# Mutating a minibinder against a GNAT family acetyltransferase

The target was a GNAT family acetyltransferase from Alphaproteobacteria, possibly a single domain of the full protein. Its site combined an exposed helical surface, rich in small and nonpolar residues, with neighbouring loops that offered backbone groups and charged side chains.

Target sequence: MAQGFRPIRDDEIDTVIALWDRAGMTRPWNPPRADIEAIRANPKSALLVACADGVPVASVVVEDGGHRAWVYYLCADPARRGEGWGGRAMAAAEDWARAHGHTKLQLLVRRSNAPVMGFYEHLGYEESAVAVLQKWLDPERERAFRENPDAH

Starting minibinder, 64 residues: KEFTVTPIKKLNNDEYIYLYIKDDDGYEYHATFKKEDKIYELYDEASGETEEFDSLEDLLDFIA

Co-folded model of the target and the binder:
Amino acid sequence: MAQGFRPIRDDEIDTVIALWDRAGMTRPWNPPRADIEAIRANPKSALLVACADGVPVASVVVEDGGHRAWVYYLCADPARRGEGWGGRAMAAAEDWARAHGHTKLQLLVRRSNAPVMGFYEHLGYEESAVAVLQKWLDPERERAFRENPDAH
Amino acid sequence: KEFTVTPIKKLNNDEYIYLYIKDDDGYEYHATFKKEDKIYELYDEASGETEEFDSLEDLLDFIA
């Protein structure tokens, strides 16, 4: 796997969760162990991890959605900002997607995260001419989200 | 520490000036200047979110 990225191992789950914590990616309402276990149980997804000096320093989730391949949860150790781990993780995700028969890799970014567009443009990504639409399928979850003052 | 800050003109629009930042060790960073608010925003590779700064100097101090 490119740049030392390969699927997460059983003995790395706690240290990857610690990486996600240091990076500010964990939330109390989204338990990370459950997310990791679901990703590992799905044969069409992978949590790819790279280590330096024996510890995880970057990770990325890549998923074969059938029609398209997708990236989620790109993460790098905050102590190593600027070292290029994000670009290496994306290269590994691209290799994984290619090996699973995909010619295109996609991701979603929040519109409020304007500078990330520079990062992905530098890696050769471009914005597609589509809108992403959603519908809440659970009215109680929708109400809770809309009543959260930080949701807007 | 020395930085090179280069605008990425192809990405610039009415809202943002896009900035590519490289330090003298070869580390690379991606940022924007938000014109309306006059705020600098740095893409944080760790969290995947942004960090806001009132000046370019403050941003460069953060990544130094």
């Amino acid at each position: 796997m490119a740049q030392g990225f390969r699927p997460i191992r059983d003995d790395e789950i706690d240290t990857v969760i610690a990486l996600w914590d240091r990076a500010g990616m964990t939330r109390p309402w989204n338990p990370p162990r459950a997310d990791i276990e679901a990703i590992r149980a799905n044969p069409k997804s992978a949590l790819l991890v790279a280590c330096a000096d024996g510890v995880p320093v970057a990770s990325v989730v890549v998923e074969d959605g059938g029609h398209r391949a997708w990236v989620y949860y790109l993460c790098a150790d905050p102590a190593r900002r600027g070292e290029g781990w994000g670009g290496r993780a994306m290269a590994a995700a691209e290799d994984w997607a290619r090996a699973h028969g995909h010619t295109k890799l996609q991701l979603l970014v929040r519109r409020s995260n304007a500078p990330v567009m520079g990062f992905y443009e530098h890696l050769g990504y471009e914005e597609s001419a589509v809108a992403v639409l959603q519908k809440w399928l659970d009215p109680e979850r929708e109400r809770a989200f809309r009543e959260n003052p930080d949701a807007h | 520490k020395e930085f090179t800050v280069t605008p990425i003109k192809k990405l610039n629009n009415d809202e943002y000036i896009y900035l590519y930042i490289k330090d003298d060790d070869g580390y690379e960073y991606h940022a924007t200047f938000k014109k309306e608010d006059k705020i600098y925003e740095l893409y944080d590779e760790a969290s995947g979110e942004t960090e806001e700064f009132d000046s370019l100097e403050d941003l460069l101090d953060f990544i130094a």

All structures and changes in binding described here were computed from models of the interface, and none was measured.

The starting binder laid its sheet across the target helix running from A114 to H122. Binder residues Y27 to Y29 met the target loop from R81 to E83, while the turn between the fourth and fifth strands reached target A23, A76 and P78. Each mutant was built on and compared with the parent sequence, meaning the best design up to that point.

## L11->N

Against the parent sequence, L11->N was predicted to bind far worse. The leucine, in a binder loop, had rested against target E121, and with asparagine the binder could not be placed reliably. A shorter, polar side chain probably made a poor cover for the aliphatic stem of that glutamate.

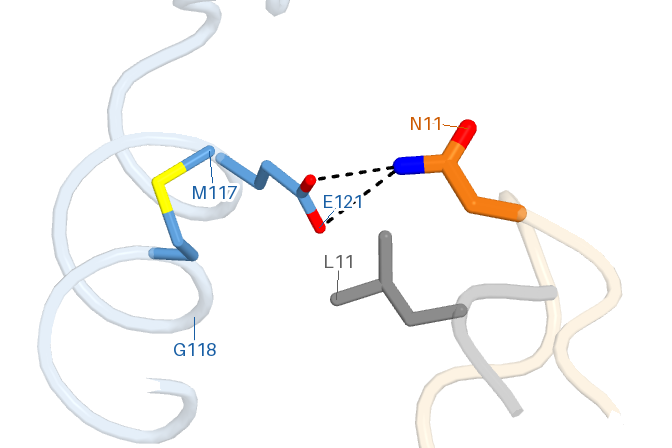
L11->N, with the old side chain in gray, the new one in orange and target M117, G118 and E121 in blue. Only one of the repeated predictions is pictured each time, with dashes for its possible hydrogen bonds; some don't hold up in repeat predictions, and the text doesn't count them.

## K10->H/Y18->Q/E41->W

The mutant K10->H/Y18->Q/E41->W showed diminished predicted binding. Binder K10 had formed a salt bridge with target E121, Y18 had covered target A114 and M117 while hydrogen bonding to the A114 backbone, and E41 had touched target P115. No dependable binding mode emerged. The lost charge, the lost tyrosine ring or the added bulk could each have contributed, and their effects could not be separated.

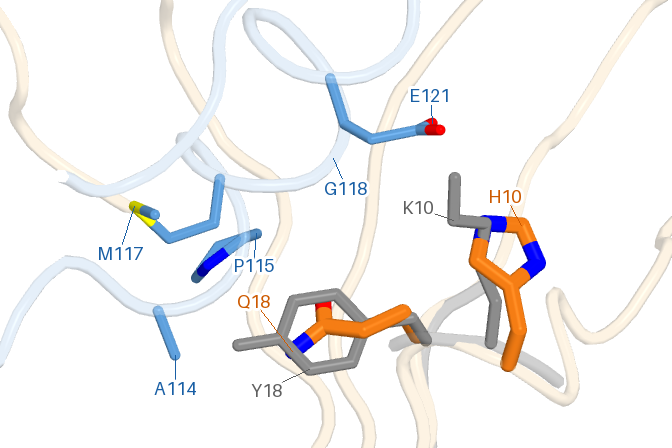
K10->H/Y18->Q laid onto the parent's pose, with target A114, P115, M117, G118 and E121.

## H30->M

With H30->M, modelled binding deteriorated sharply relative to the parent. From the binder's third strand, the histidine had lain against target G118, F119 and H122 and hydrogen bonded to the G118 backbone. The methionine mutant had no convincing pose. Glycine leaves a flat patch on a helix, which a flexible chain may have covered less well than a ring.

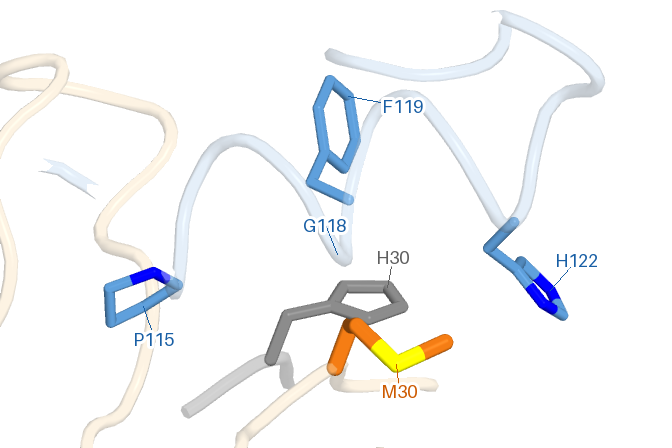
H30->M beside target P115, G118, F119 and H122.

## D44->Y

With D44->Y present, the binder's predicted hold on the target loosened. The aspartate on the fourth strand had been salt bridged to target R81, and after the mutation the arrangement of the complex became uncertain. A large, neutral ring presumably could not stand in for that charge pair.

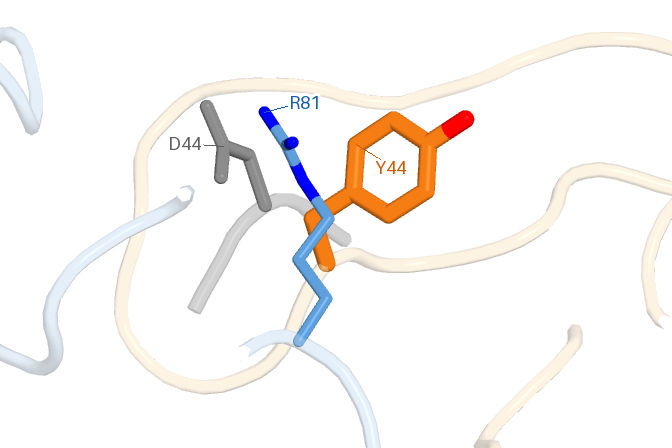
D44->Y next to target R81.

## Y16->Q

Y16->Q came out worse than the parent in computed binding. The tyrosine, on the binder's second strand, had leaned on target A114, whereas the glutamine mutant could not be positioned with confidence. An alanine methyl group offers a nonpolar contact, which likely suited an aromatic face better than an amide.

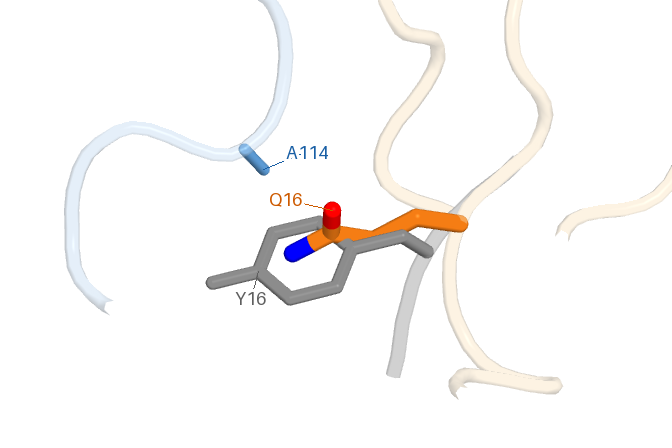
Y16->Q with target A114.

## E41->Q

In the mutant E41->Q, predicted binding was enhanced, and this became the parent sequence. Both side chains lay against target P115 from the fourth strand, and binder S47 lost its backbone hydrogen bond to target A23, so the contacts did not explain the gain. Possibly a neutral amide was cheaper than a carboxylate to shield from water beside the proline. Tryptophan had also been neutral here, but was much bulkier and came with other mutations.

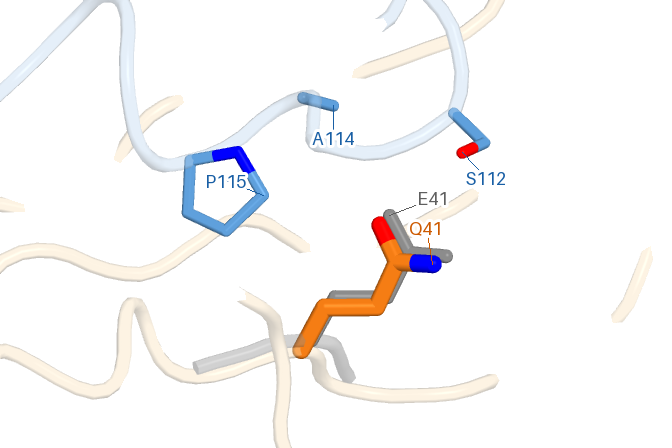
E41->Q near target S112, A114 and P115.

## Y43->T

Relative to the new parent, computed binding fell with Y43->T. The fourth-strand tyrosine had spanned target P115, V116 and F119. Threonine kept the first two and hydrogen bonded to the P115 backbone, but no longer reached F119, and the binder shifted.

Binder L42 and E45 picked up target R81 and G86, respectively, while binder Y16 and T32 left target A114 and binder H30 lost its bond to target G118. The ring's reach seemed to help seat the whole sheet.

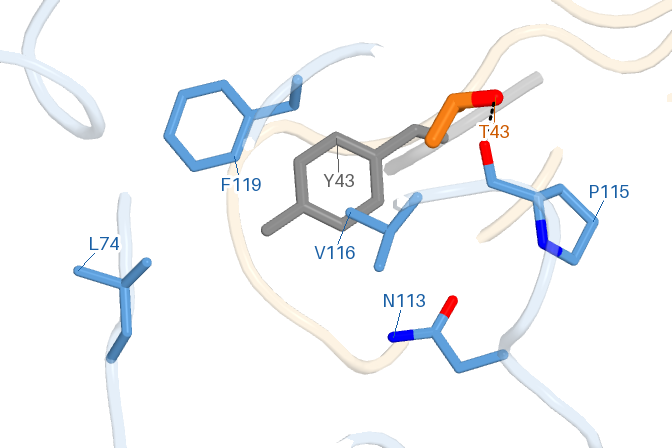
Y43->T among target L74, N113, P115, V116 and F119.

## E28->L

Once E28->L was introduced, the modelled grip slackened greatly. This third-strand residue had made a backbone-to-backbone hydrogen bond with target G82, and the mutant gave no trustworthy pose. Leucine has the same backbone groups, so that contact alone did not account for the result. The position may have needed a polar side chain.

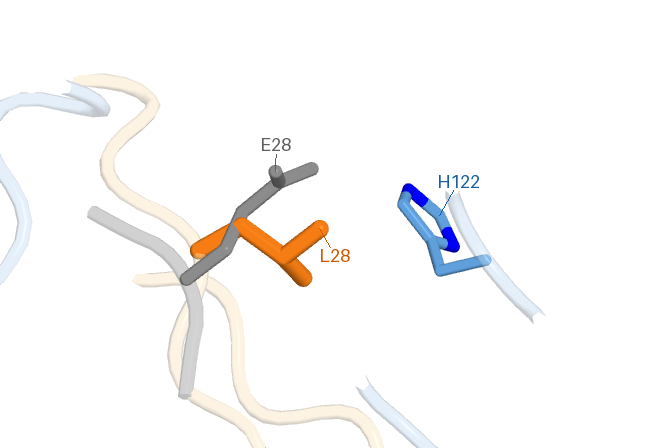
E28->L with target H122.

## Y27->Q

Y27->Q was computed to bind worse than the parent. Like the tyrosine, the glutamine on the third strand touched target G82 and E83. Elsewhere, binder H30 gained a hydrogen bond to the backbone of target F119, and binder T50 lost contact with target N113. A broad ring perhaps covered this loop more effectively than a narrow amide.

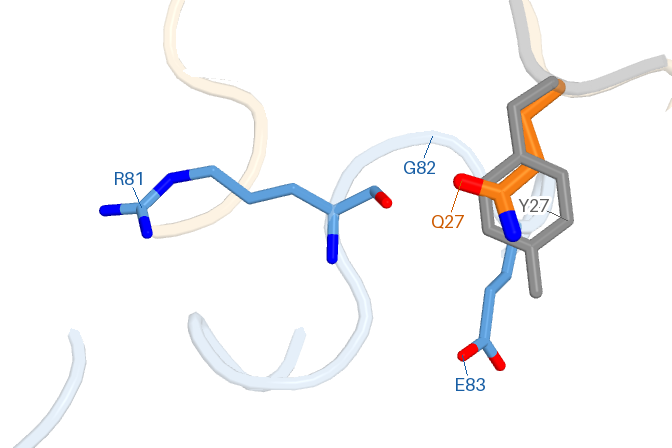
Y27->Q against target R81, G82 and E83.

## D44->E

The mutant D44->E had reduced predicted binding, although the salt bridge to target R81 survived. Binder E45 gained a hydrogen bond to the backbone of target G86, but binder Y18 lost its bond to target A114 and binder T50 came away from target N113. Taken with the tyrosine mutant, this suggested that position 44 needed the short reach of aspartate as well as its charge.

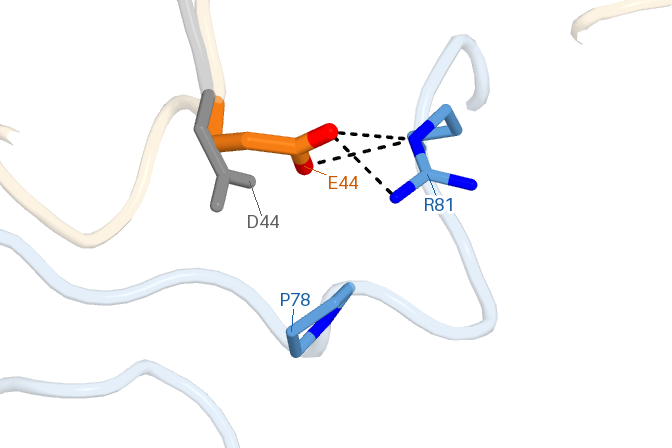
D44->E beside target P78 and R81.

## H30->F

Modelled binding improved over the parent with H30->F, and the mutation was carried forward. Phenylalanine retained the contacts with target G118, F119 and H122 while giving up the histidine's hydrogen bond. Binder E28 now hydrogen bonded to target H122, and binder E45 touched target A76 and bonded to the W85 backbone, though binder Y18 lost its bond to target A114.

Methionine had also removed the histidine's polar groups, with the opposite result. The likeliest reading was that this patch favored a flat aromatic ring, and that the hydrogen bond was dispensable.

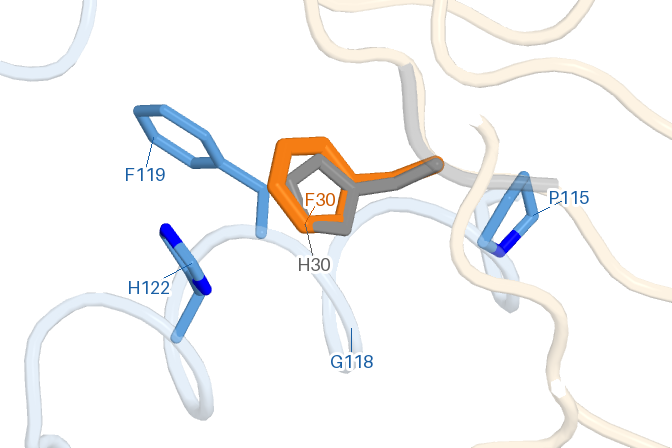
H30->F facing target P115, G118, F119 and H122.

## E45->N

With E45->N in place, the predicted hold weakened. From the binder's turn, glutamate had contacted target A76 and G86 and hydrogen bonded to the backbone of W85 and G86. Asparagine engaged only A76, through packing and a backbone hydrogen bond. The start of a helix exposes amide groups that suit a carboxylate, and asparagine probably lacked both the length and the charge to use them.

Binder A46 also left target P78, and binder E49 lost its salt bridge to target R27. New contacts from binder I8 to target G118 and from A46 to target N113 apparently did not compensate.

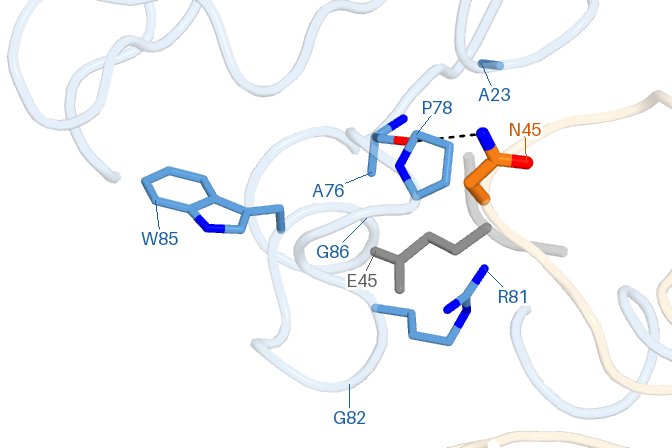
E45->N with target A23, A76, P78, R81, G82, W85 and G86.

## I8->L

I8->L was about equivalent to the parent in predicted binding and was not kept. The isoleucine, in a binder loop, had only grazed target G118 and E121, and leucine just brushed G118. Exchanging similar side chains at the rim seemed to matter little.

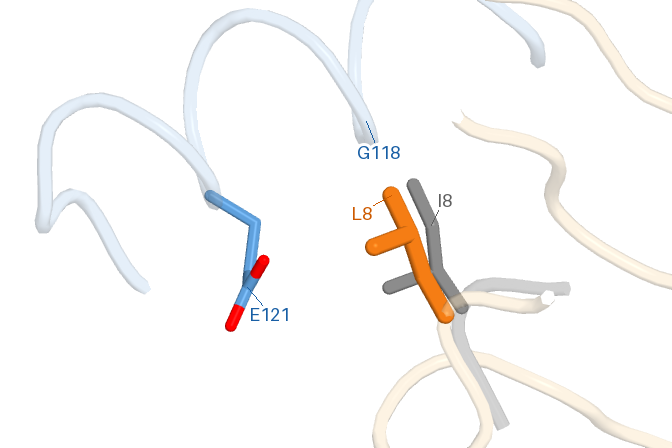
I8->L near target G118 and E121.

## S47->T

The mutant S47->T showed greatly diminished computed binding. Serine in the binder's turn had scarcely reached target A23 and M25, whereas threonine sat against A23. Meanwhile binder E45 lost its packing with target A76 and G86, and the salt bridge from binder E49 to target R27 disappeared. The extra methyl group may have displaced the turn, making one local contact at its neighbours' expense.

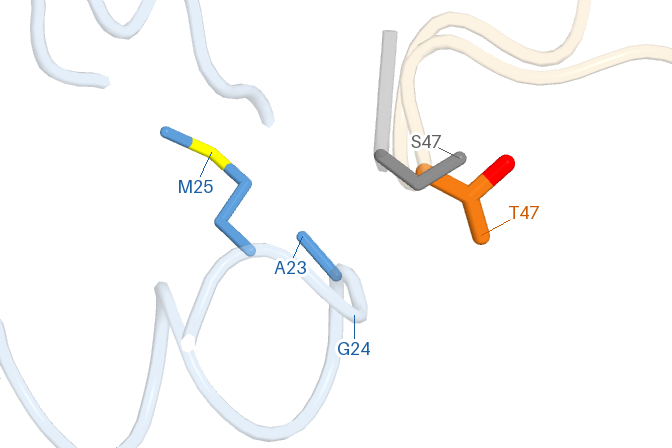
S47->T beside target A23, G24 and M25.

## E51->K

Predicted binding rose relative to the parent with E51->K, which was retained. The glutamate on the binder's fifth strand had made no consistent target contact, and the lysine lay near target R81. Like charges would ordinarily repel, so the contacts left this improvement unexplained.

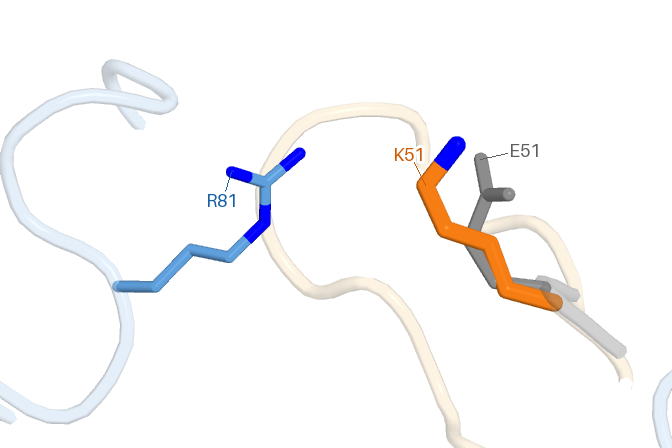
E51->K with target R81.

## T50->S

With T50->S present, the modelled hold stayed about the same, and the parent stood. The fifth-strand threonine had hydrogen bonded to target N113 and the S112 backbone and touched P115, whereas serine kept only the proline contact. Binder Q41 took up a bond to the S112 backbone, which may have offset the loss. Binder E45 exchanged its packing against target A76 and G86, and its bond to G86, for a backbone bond with A76.

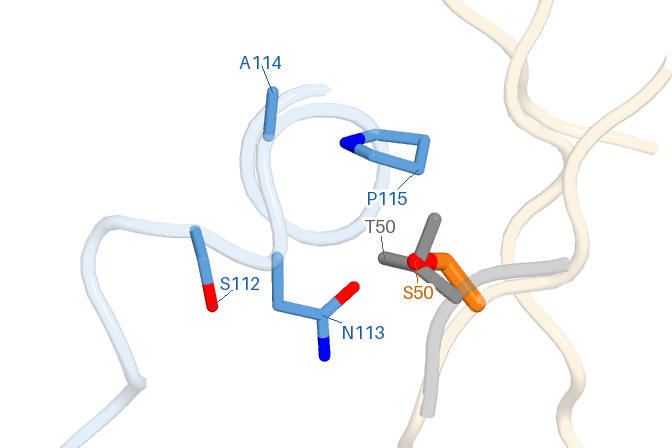
T50->S alongside target S112, N113, A114 and P115.

## T32->A

Compared with the parent, T32->A was predicted to bind far worse. Threonine on the third strand had touched target A114 and P115, and alanine reached only P115. Binder I8, L11 and Y18 gained contacts along that target helix, but binder K10 lost its packing against target E121, and binder E45 lost its contact with target A76 and its bond to G86. The smaller side chain possibly let the sheet settle differently, at a cost to both edges of the interface.

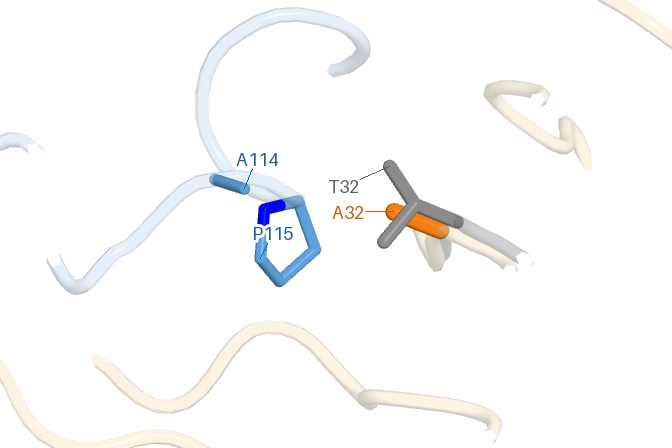
T32->A opposite target A114 and P115.

## T32->A/K34->S/T50->S

The mutant T32->A/K34->S/T50->S had enhanced predicted binding and became the parent sequence. Here binder A32 touched both target A114 and P115, as threonine had. Binder S50 again kept only P115, and position 34 on the third strand had no persistent target contact as either lysine or serine. Binder L11 and Y18 gained packing against target M117 and A114, respectively, and binder Q41 bonded to the backbone of target S112.

Alone, T32->A had been strongly unfavorable and T50->S neutral, while K34->S was never tested separately. The gain therefore belonged to the combination, which may have let the sheet sit closer to the helix.

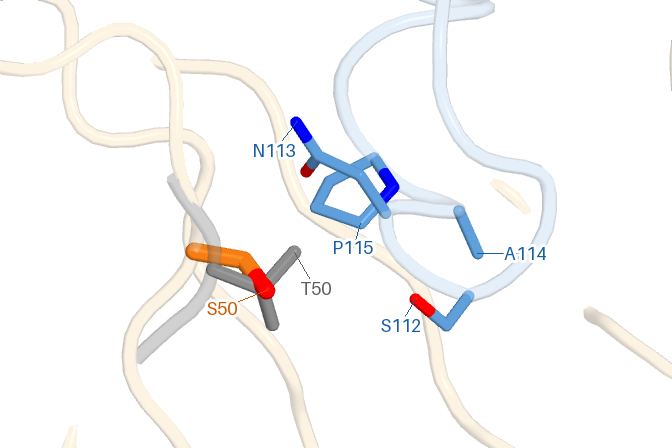
T50->S in the triple mutant, with target S112, N113, A114 and P115.

## Y29->F

Computed binding was essentially unchanged from the parent with Y29->F, which was not adopted. Both rings lay against target R81 and G82 from the binder's third strand, suggesting that the hydroxyl added little.

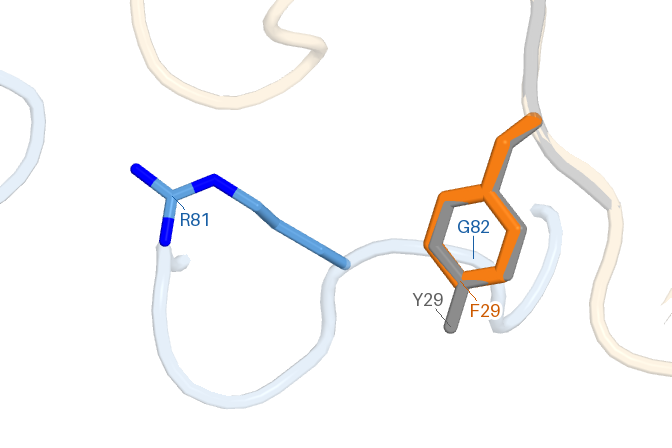
Y29->F against target R81 and G82.

## The resulting design

The best design carried H30->F/T32->A/K34->S/E41->Q/T50->S/E51->K. It was predicted to bind far better than the starting minibinder, and its interface was modelled with confidence.

Final sequence: KEFTVTPIKKLNNDEYIYLYIKDDDGYEYFAAFSKEDKIYQLYDEASGESKEFDSLEDLLDFIA

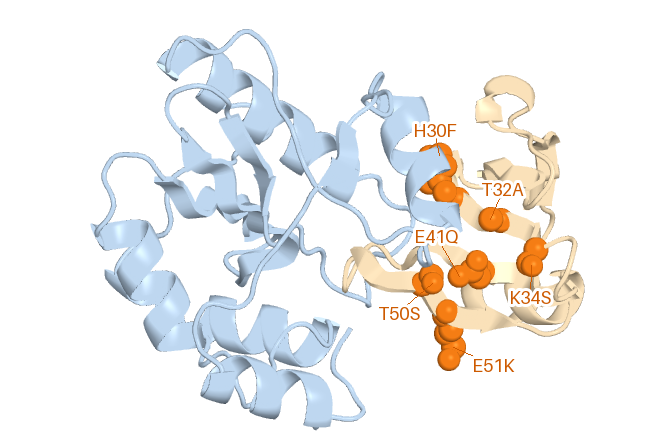
The whole final complex, with the target in pale blue, the binder in pale orange and side chains that differ from the start as orange spheres.

## What this target wanted from a binder

The predictions favored a sheet presenting aromatic and nonpolar side chains to the target helix from A114 to H122. At its centre were binder F30 over target G118, F119 and H122, and binder Y43 across target P115, V116 and F119, with binder L11 and Y16 at the flank. Beside target P115, glutamine was preferred to glutamate at binder position 41. Alanine at 32 was favored only in the company of serines at 34 and 50, and lysine at 51 was favored for no evident structural reason.

Along the target loops, the models preferred tyrosine at binder position 27 and accepted either tyrosine or phenylalanine at 29. They also favored glutamate at 28, a short aspartate at 44 to pair with target R81, and a longer glutamate at 45 to reach the backbone of target G86.

The predictions argued against trading the contacting tyrosines or L11 for smaller polar residues, putting a flexible chain at 30 or leucine at 28, and adding a branch to serine 47 in the turn. They also favored judging the interface as a whole, since a new local contact often came with losses elsewhere.